# An antibody Fv against a Planctomycetota acylphosphatase

The target is an acylphosphatase from Planctomycetota, a member of a family of small enzymes that hydrolyse acyl phosphates. Its binding site spans helix surfaces, neighbouring strands and loops, and the start of the chain.

Target sequence: MVNSKLEKTAKHIIFIGRVQGIGFRFTALNIANRCQLTGLVRNLSDGSVEMIANGYPDDIDDCVRDIKESFAGYIRETRIEEITPKTEYKDFKITF

Starting heavy and light variable domains: VH: QVQLQESGGGLVQPRGSLKLSCAASGFEFEHFSMNWVRQAPGKGLEWVARIRTKRLNYATYYADSVRDRFTISRDDSQSMLYLQMNNLKTEDTGIYYCVRSYSMYVFLYWGQGTTLTVSS VL: DIQLTQSPSSLAVSAGEKVTMNCKSSQNLYDDVLQENLLAWYRQKPGQSPKLLIYWGSTRHSGVPDRFTGSGSGTDFTLTISSVQAEDLAVYYCKQSRNLSTFGGGTKLEIK

Backbone model:
């Protein structure tokens, strides 16, 4: 489908490494808000951090870049998947 | 539908000046980076300039070939993109396209172009 | 400054034939932050504005026919048209976006 009227997109992101217990989620929240994103960030039971980011494509990409720069050396692997935007997110929150 | 309409091209003498305009409609103009791309007659494409959004303080970027001679600007309230071109050279001759990125890395929507001819 | 070299500069084939064209970058285009190759392919039909075909090296833009395939990574990229059709008469450009933006010189495809 070629719907060029869609302005926003979304990404599902998993950060793997020494990413829990270091202020990661709080920093990601601040960066996501500066990038005007909606969604969530949360710790997963396997020690990774999950993020869902909705917004304009460049805003999402800038957010990912800023997070990875802030935590260089702590993130061992990042998995990124473009997904259908979730309209129910009104802000960006840390969830549990 | 997304539309980009360039205007303001014409014939100009070397060292002259000209301002191109691009009227945008059908999308939330203020949320997208905008670019100018040119094409000399019978030649390939050359990216000229980019301007980011208000979130990024309207940061601008230029190809070396036009740095300090061209100024890209935008008016989000009117959904307009501009290119002020000073000290024009014959090698600036070509078709100038207004381009909306999907992202900074992907040029998705292109206008029909406006033609600049720099000739004595 | 990142330079892109496209080859061949031109070629002519019959409808239904397979076409391969190449884009070589002077620098690695893989962005490890975004985990994508920052290379796109554009088609410019005679008298028309360019249109996006492929981005991130291999992702087809919506509505682009399956006969168009982008492949490669790093410095070497390929656009393949598996069964050329008459409407594929165009010049094809690659573009990098790792450092500003730079286009290759283009490959002109003619249909015999």
């Amino acid at each position: 489908m070629v719907n060029s009227k869609l302005e926003k997109t979304a990404k599902h992101i998993i950060f793997i490494g020494r990413v829990q217990g270091i202020g990661f989620r709080f920093t990601a929240l601040n960066i996501a808000n500066r990038c005007q994103l909606t969604g969530l960030v949360r710790n997963l039971s396997d020690g990774s951090v999950e993020m869902i980011a909705n917004g304009y494509p460049d805003d999402i990409d800038d957010c990912v870049r800023d997070i990875k720069e802030s935590f260089a050396g702590y993130i061992r692997e990042t998995r990124i998947e473009e997904i259908t935007p979730k309209t129910e997110y009104k802000d960006f929150k840390i969830t549990f | 539908q997304v539309q980009l309409q360039e205007s303001g091209g014409g014939l100009v003498q070397p060292r002259g000046s000209l301002k191109l305009s691009c009227a945008a409609s059908g999308f939330e103009f203020e949320h997208f980076s905008m670019n100018w791309v040119r094409q000399a007659p019978g030649k390939g494409l050359e990216w000229v300039a980019r301007i980011r959004t208000k979130r990024l303080n309207y940061a601008t970027y230029y190809a070396d070939s036009v740095r300090d001679r061209f100024t890209i600007s935008r008016d989000d309230s009117q959904s307009m993109l501009y290119l002020q071109m000073n000290n024009l050279k014959t090698e600036d001759t070509g078709i100038y396209y207004c381009v909306r990125s999907y992202s900074m890395y992907v040029f998705l929507y292109w206008g029909q172009g406006t033609t600049l001819t720099v000739s004595s | 400054d990142i330079q892109l070299t496209q080859s061949p500069s031109s070629l002519a084939v019959s409808a239904g034939e397979k076409v391969t064209m190449n884009c070589k970058s002077s620098q690695n285009l893989y962005d490890d932050v975004l985990q994508e190759n920052l290379l796109a392919w554009y088609r410019q039909k005679p008298g028309q504005s360019p249109k996006l075909l492929i981005y991130w090296g291999s992702t087809r833009h919506s509505g682009v026919p399956d006969r168009f395939t982008g492949s490669g990574s790093g410095t070497d990229f390929t656009l393949t048209i598996s069964s050329v059709q008459a409407e594929d008469l165009a010049v094809y450009y690659c573009k990098q976006s790792r450092n500003l933006s730079t286009f290759g010189g283009g490959t002109k495809l003619e249909i015999k």

Numbering runs sequentially along each chain rather than following an antibody scheme. Binder residues are labelled heavy or light, and unlabelled residues belong to the target. All structures and binding changes here are computed, not measured. Each round is built on and compared with the reference, the best design up to that point.

## Round 1: heavy R55N

Heavy R55, in CDR-H2, lies against C35 and Q36 and forms salt bridges with D59 and D62. Predicted binding with heavy R55N worsens sharply, and the reference stands.

The asparagine hydrogen-bonds to Q36 and D59, and heavy L56 settles against D62, but the salt bridges are gone. A short, neutral amide probably cannot match arginine's reach and charge on this acidic patch.

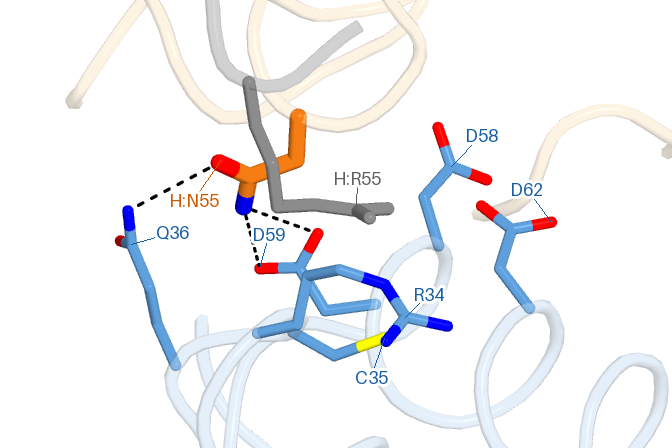
Heavy R55N near target Q36, D59 and D62, with the old side chain gray, the new one orange and target residues blue. These views use one predicted model apiece and draw its polar contacts as dashes; the text counts only contacts that most of the models share.

## Round 2: heavy F32L and R100Y, light D31T and S62N

Heavy F32 rests on E7 and Y56, heavy R100 pairs with E7, and light D31 pairs with R65. Light S62 has no lasting contact. These four replacements give a far looser predicted binder than the reference and are discarded.

The model cannot place the variant reliably. Removing an aromatic ring and charge pairs together may be too much, but no single replacement can be blamed.

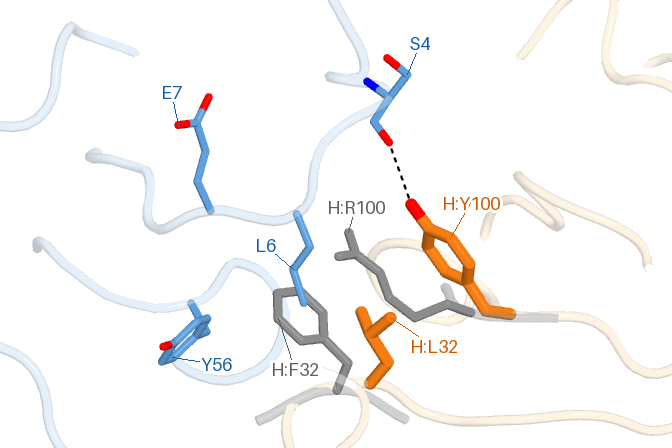
Heavy F32L and R100Y beside target S4, L6, E7 and Y56.

## Round 3: heavy M104Q, light N37E

Heavy M104, in CDR-H3, makes a backbone hydrogen bond to D58, while light N37 has no regular target partner. The variant is predicted to bind better and becomes the reference.

The glutamine keeps the backbone bond and also packs against D58, plausibly because an amide suits a charged neighbour better than methionine does. Light E37 still makes no stable contact, though an indirect contribution cannot be excluded.

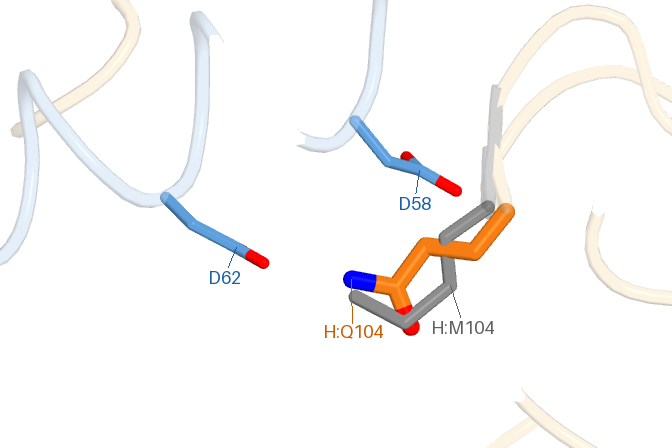
Heavy M104Q beside target D58 and D62.

## Round 4: heavy S33T

Heavy S33, in CDR-H1, only grazes D58. With threonine, predicted recognition is about equal to that of the reference, which stays.

The threonine hydrogen-bonds to D58. Serine offers the same hydroxyl chemistry, which may be why little changes.

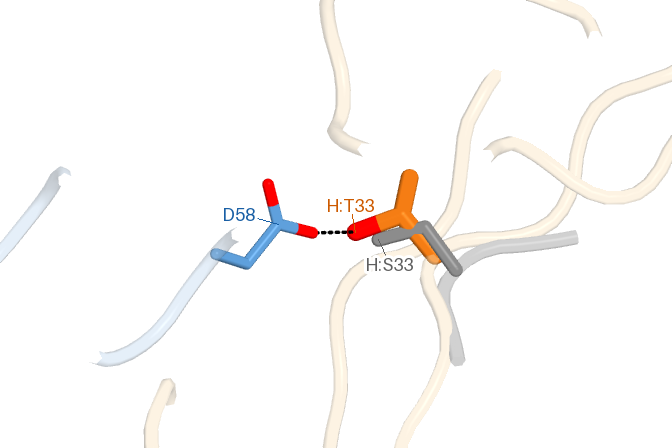
Heavy S33T beside target D58.

## Round 5: light L38F

Light L38, in CDR-L1, has no consistent contact with the target. Replacing it with phenylalanine boosts predicted affinity, and the change is carried forward.

The ring merely brushes R65, but light L34 now packs against V64. The larger side chain may help by supporting the loop against the target helix.

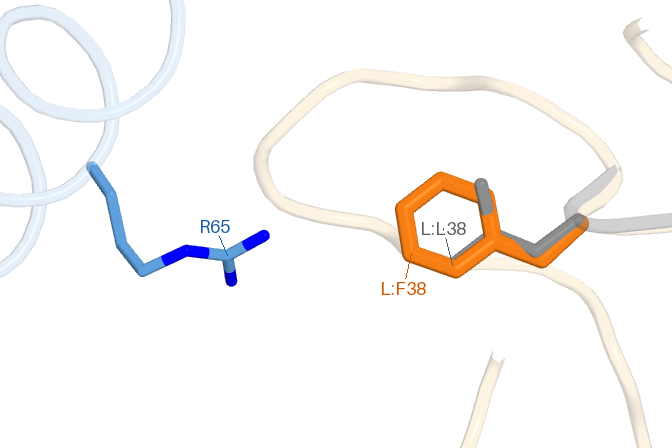
Light L38F near target R65.

## Round 6: heavy S33T, L56R and Q104M, light Q35G

In the current reference, heavy S33 hydrogen-bonds to D58, heavy L56 skims D62, and heavy Q104 both bonds to and packs against D58. Light Q35 rests on T78 and hydrogen-bonds to its backbone and to K68. The model estimates that this combination diminishes binding, so it is dropped.

Heavy T33 keeps its bond, and heavy R56 forms no salt bridge with D62. Methionine gives up the packing on D58, and glycine loses the glutamine's contacts, although light V33 gains packing on K68. Either loss could explain the decline.

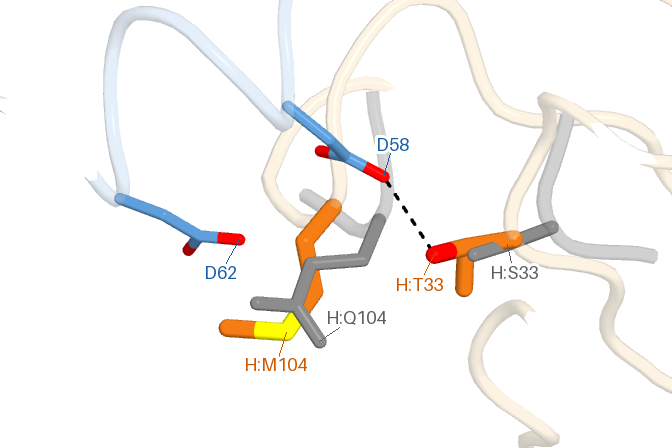
Heavy Q104M and S33T near target D58 and D62.

## Round 7: heavy S33Y

Heavy S33 holds D58 through a hydrogen bond. Modelled binding with tyrosine here worsens greatly, and the reference is retained.

No trustworthy complex emerges. Since serine and threonine both fit, the bulky ring probably finds no room beside D58.

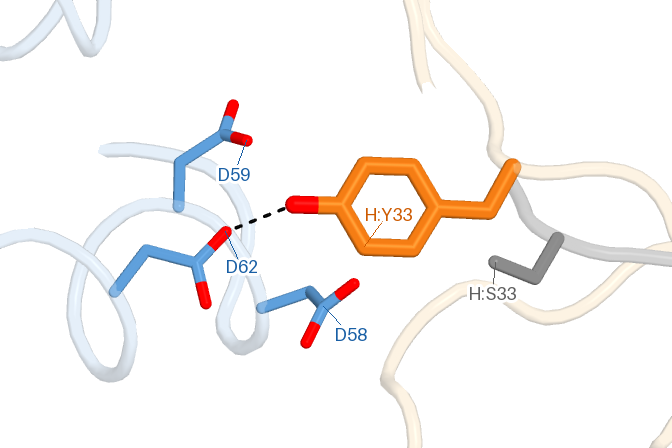
Heavy S33Y near target D58, D59 and D62.

## Round 8: light D31E

Light D31 forms a salt bridge with R65. Lengthening it to glutamate yields about as tight a predicted binder as the reference, and the replacement is not adopted.

The salt bridge survives, and light L34 also comes to rest on R65. The flexible arginine seems to accommodate either length of acid.

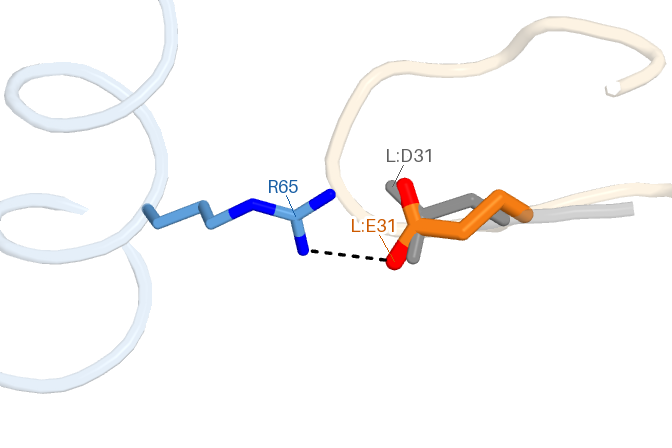
Light D31E beside target R65.

## Round 9: heavy S33T, light Q35L

Heavy S33 bonds to D58, while light Q35 bonds to K68 and the T78 backbone and lies against T78. The variant is expected to bind about as well, leaving the reference unchanged.

Threonine preserves the D58 bond. Leucine trades the glutamine's hydrogen bonds for packing on T78 and I80, and light V33 packs against K68. Nonpolar contact apparently offsets the lost polar bonds.

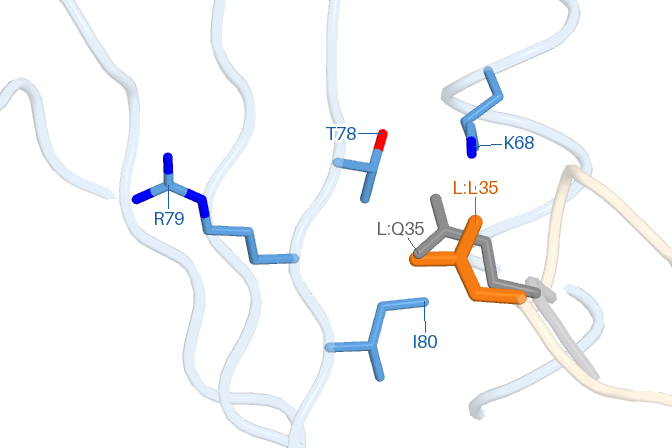
Light Q35L among target K68, T78, R79 and I80.

## Round 10: heavy S33D, R55Q and R100Y, light Q35L

Heavy S33 engages D58, heavy R55 bridges D59 and D62, heavy R100 pairs with E7, and light Q35 meets K68 and T78. Predicted recognition in this variant is far poorer than in the reference, and it is set aside.

Its placement is too uncertain for contacts to be read. Removing two arginines while adding an acid beside D58 probably makes the binder too negative for this surface, though the individual effects cannot be separated.

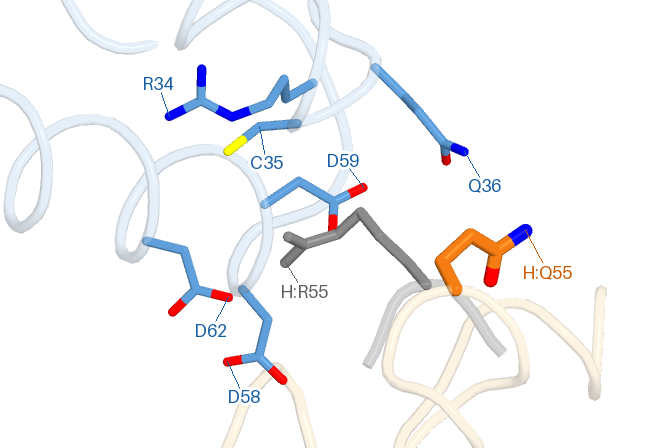
Heavy R55Q laid onto the reference's pose, near target Q36, D58, D59 and D62.

## Round 11: heavy F32W and Y102S

Heavy F32 lies on E7 and Y56. Heavy Y102 covers P57 and hydrogen-bonds to E82. The two replacements severely compromise predicted affinity, and neither is kept.

The model settles on no dependable arrangement. Tryptophan may crowd its site, and serine is probably too short to cover P57 and reach E82. Either or both could be responsible.

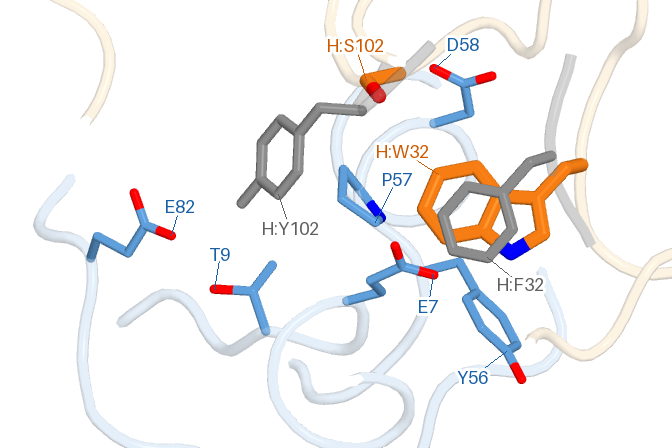
Heavy F32W and Y102S near target E7, Y56, P57 and E82.

## Round 12: heavy S33T, S101A and V106I, light Q35L

Heavy S33 bonds to D58, and light Q35 contacts K68 and T78. Heavy S101 and V106, both in CDR-H3, make no sustained target contact. The model estimates that these replacements boost binding, and all four enter the reference.

Heavy T33 and light L35 behave as in round 9, where they made little difference, so the gain points to the CDR-H3 pair. Heavy A101 stays clear of the target and heavy I106 just reaches V2. Around them, heavy Y102 gains packing on V2, heavy Y105 on D61 and heavy E28 on E7, while heavy R100 loses its salt bridge to E7. The pair may work by reseating the loop.

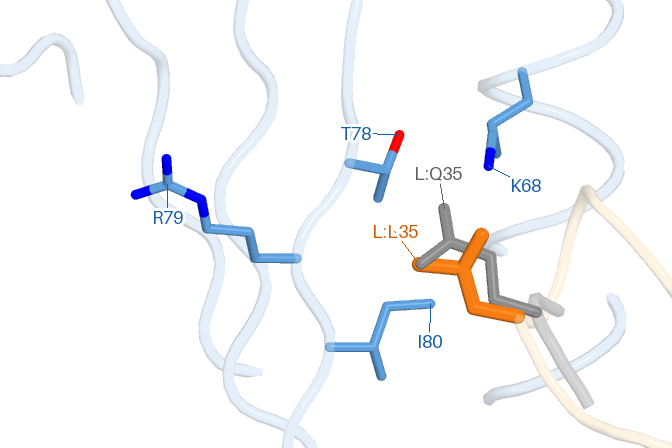
Light Q35L near target K68, T78, R79 and I80.

## Round 13: heavy F32N and S103Y

Heavy F32 packs against E7 and Y56, while heavy S103 lightly touches P57, D58 and D61. Predicted binding with this pair worsens, so the reference stays.

The tyrosine lies against K11, P57, D61 and E82 and hydrogen-bonds to E82. However, the asparagine only grazes E7, heavy Y105 loses D61 and R65, and light V33 leaves V64. The new contacts seem not to repay those lost.

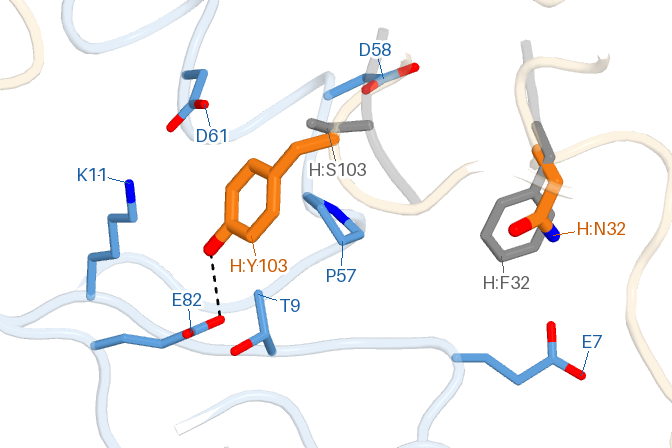
Heavy S103Y and F32N near target E7, K11, P57, D61 and E82.

## Round 14: heavy S103L and I106V

Heavy S103 sits at the edge of P57, D58 and D61, and heavy I106 brushes V2. The resulting binder is predicted to be much looser than the reference and is discarded.

Leucine packs on P57, but valine no longer reaches V2. Heavy Y102 loses V2 and its bond to E82, and heavy E28 stops packing on E7. As in round 13, a larger residue at heavy 103 may displace its neighbours, although shortening heavy 106 could also contribute.

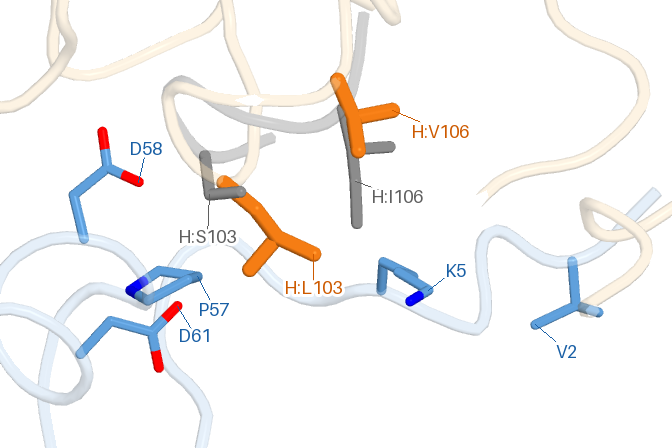
Heavy S103L and I106V near target V2, P57, D58 and D61.

## Round 15: heavy G26N and R52P

Heavy G26 skims E7, and heavy R52 forms salt bridges with D58 and D62. The variant is predicted to bind worse and is not kept.

Asparagine remains marginal at E7, while proline makes no lasting contact. Heavy R100 regains E7, but heavy E28 loses its hold there and heavy Y102 leaves V2. The missing salt bridges are the likeliest cause, though either replacement could also distort the backbone.

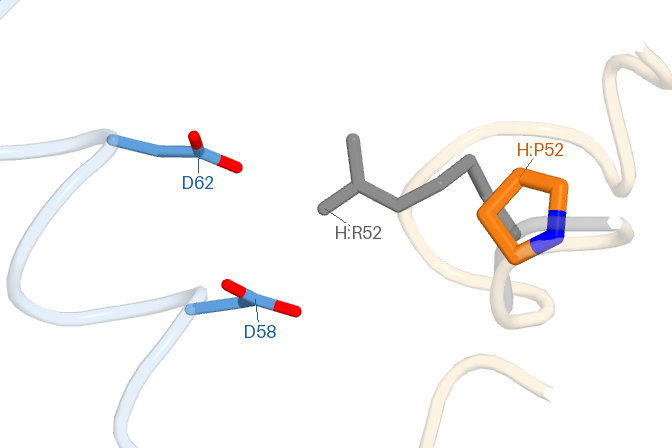
Heavy R52P near target D58 and D62.

## What the target wants from a binder

The best design is that of round 12, predicted to bind far better than the start, with a confidently modelled interface. It carries heavy S33T, S101A, M104Q and V106I, and light Q35L, N37E and L38F.

Final sequences: VH: QVQLQESGGGLVQPRGSLKLSCAASGFEFEHFTMNWVRQAPGKGLEWVARIRTKRLNYATYYADSVRDRFTISRDDSQSMLYLQMNNLKTEDTGIYYCVRAYSQYIFLYWGQGTTLTVSS VL: DIQLTQSPSSLAVSAGEKVTMNCKSSQNLYDDVLLEEFLAWYRQKPGQSPKLLIYWGSTRHSGVPDRFTGSGSGTDFTLTISSVQAEDLAVYYCKQSRNLSTFGGGTKLEIK

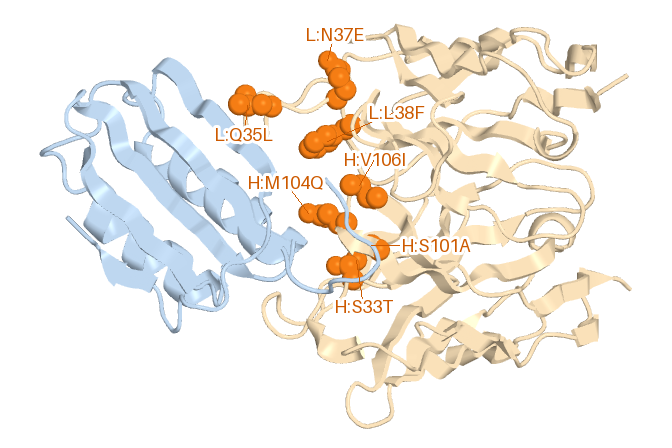
The final complex, with the target pale blue, the binder pale orange and side chains that differ from the start as orange spheres.

The predictions favor positive charge facing D58, D59 and D62, supplied by arginines at heavy 52 and, most clearly, 55. Beside D58 they favor serine or threonine at heavy 33, and probably glutamine at heavy 104. R65 accepts either acid at light 31.

Aromatic residues flank this charged centre: heavy F32 on E7 and Y56, heavy Y102 on V2, P57 and E82, and heavy Y105 on D61 and R65. Light V33 and L34 cover the helix around V64, and light 35 can meet T78 with either glutamine or leucine. Residues with little direct contact also appear to matter, with phenylalanine favored at light 38 and alanine with isoleucine at heavy 101 and 106.

The predictions argue against neutralising heavy R55 or putting a bulky ring at heavy 33. They also discourage replacing heavy F32, R52 or Y102, or enlarging heavy S103, though that evidence comes only from combined replacements.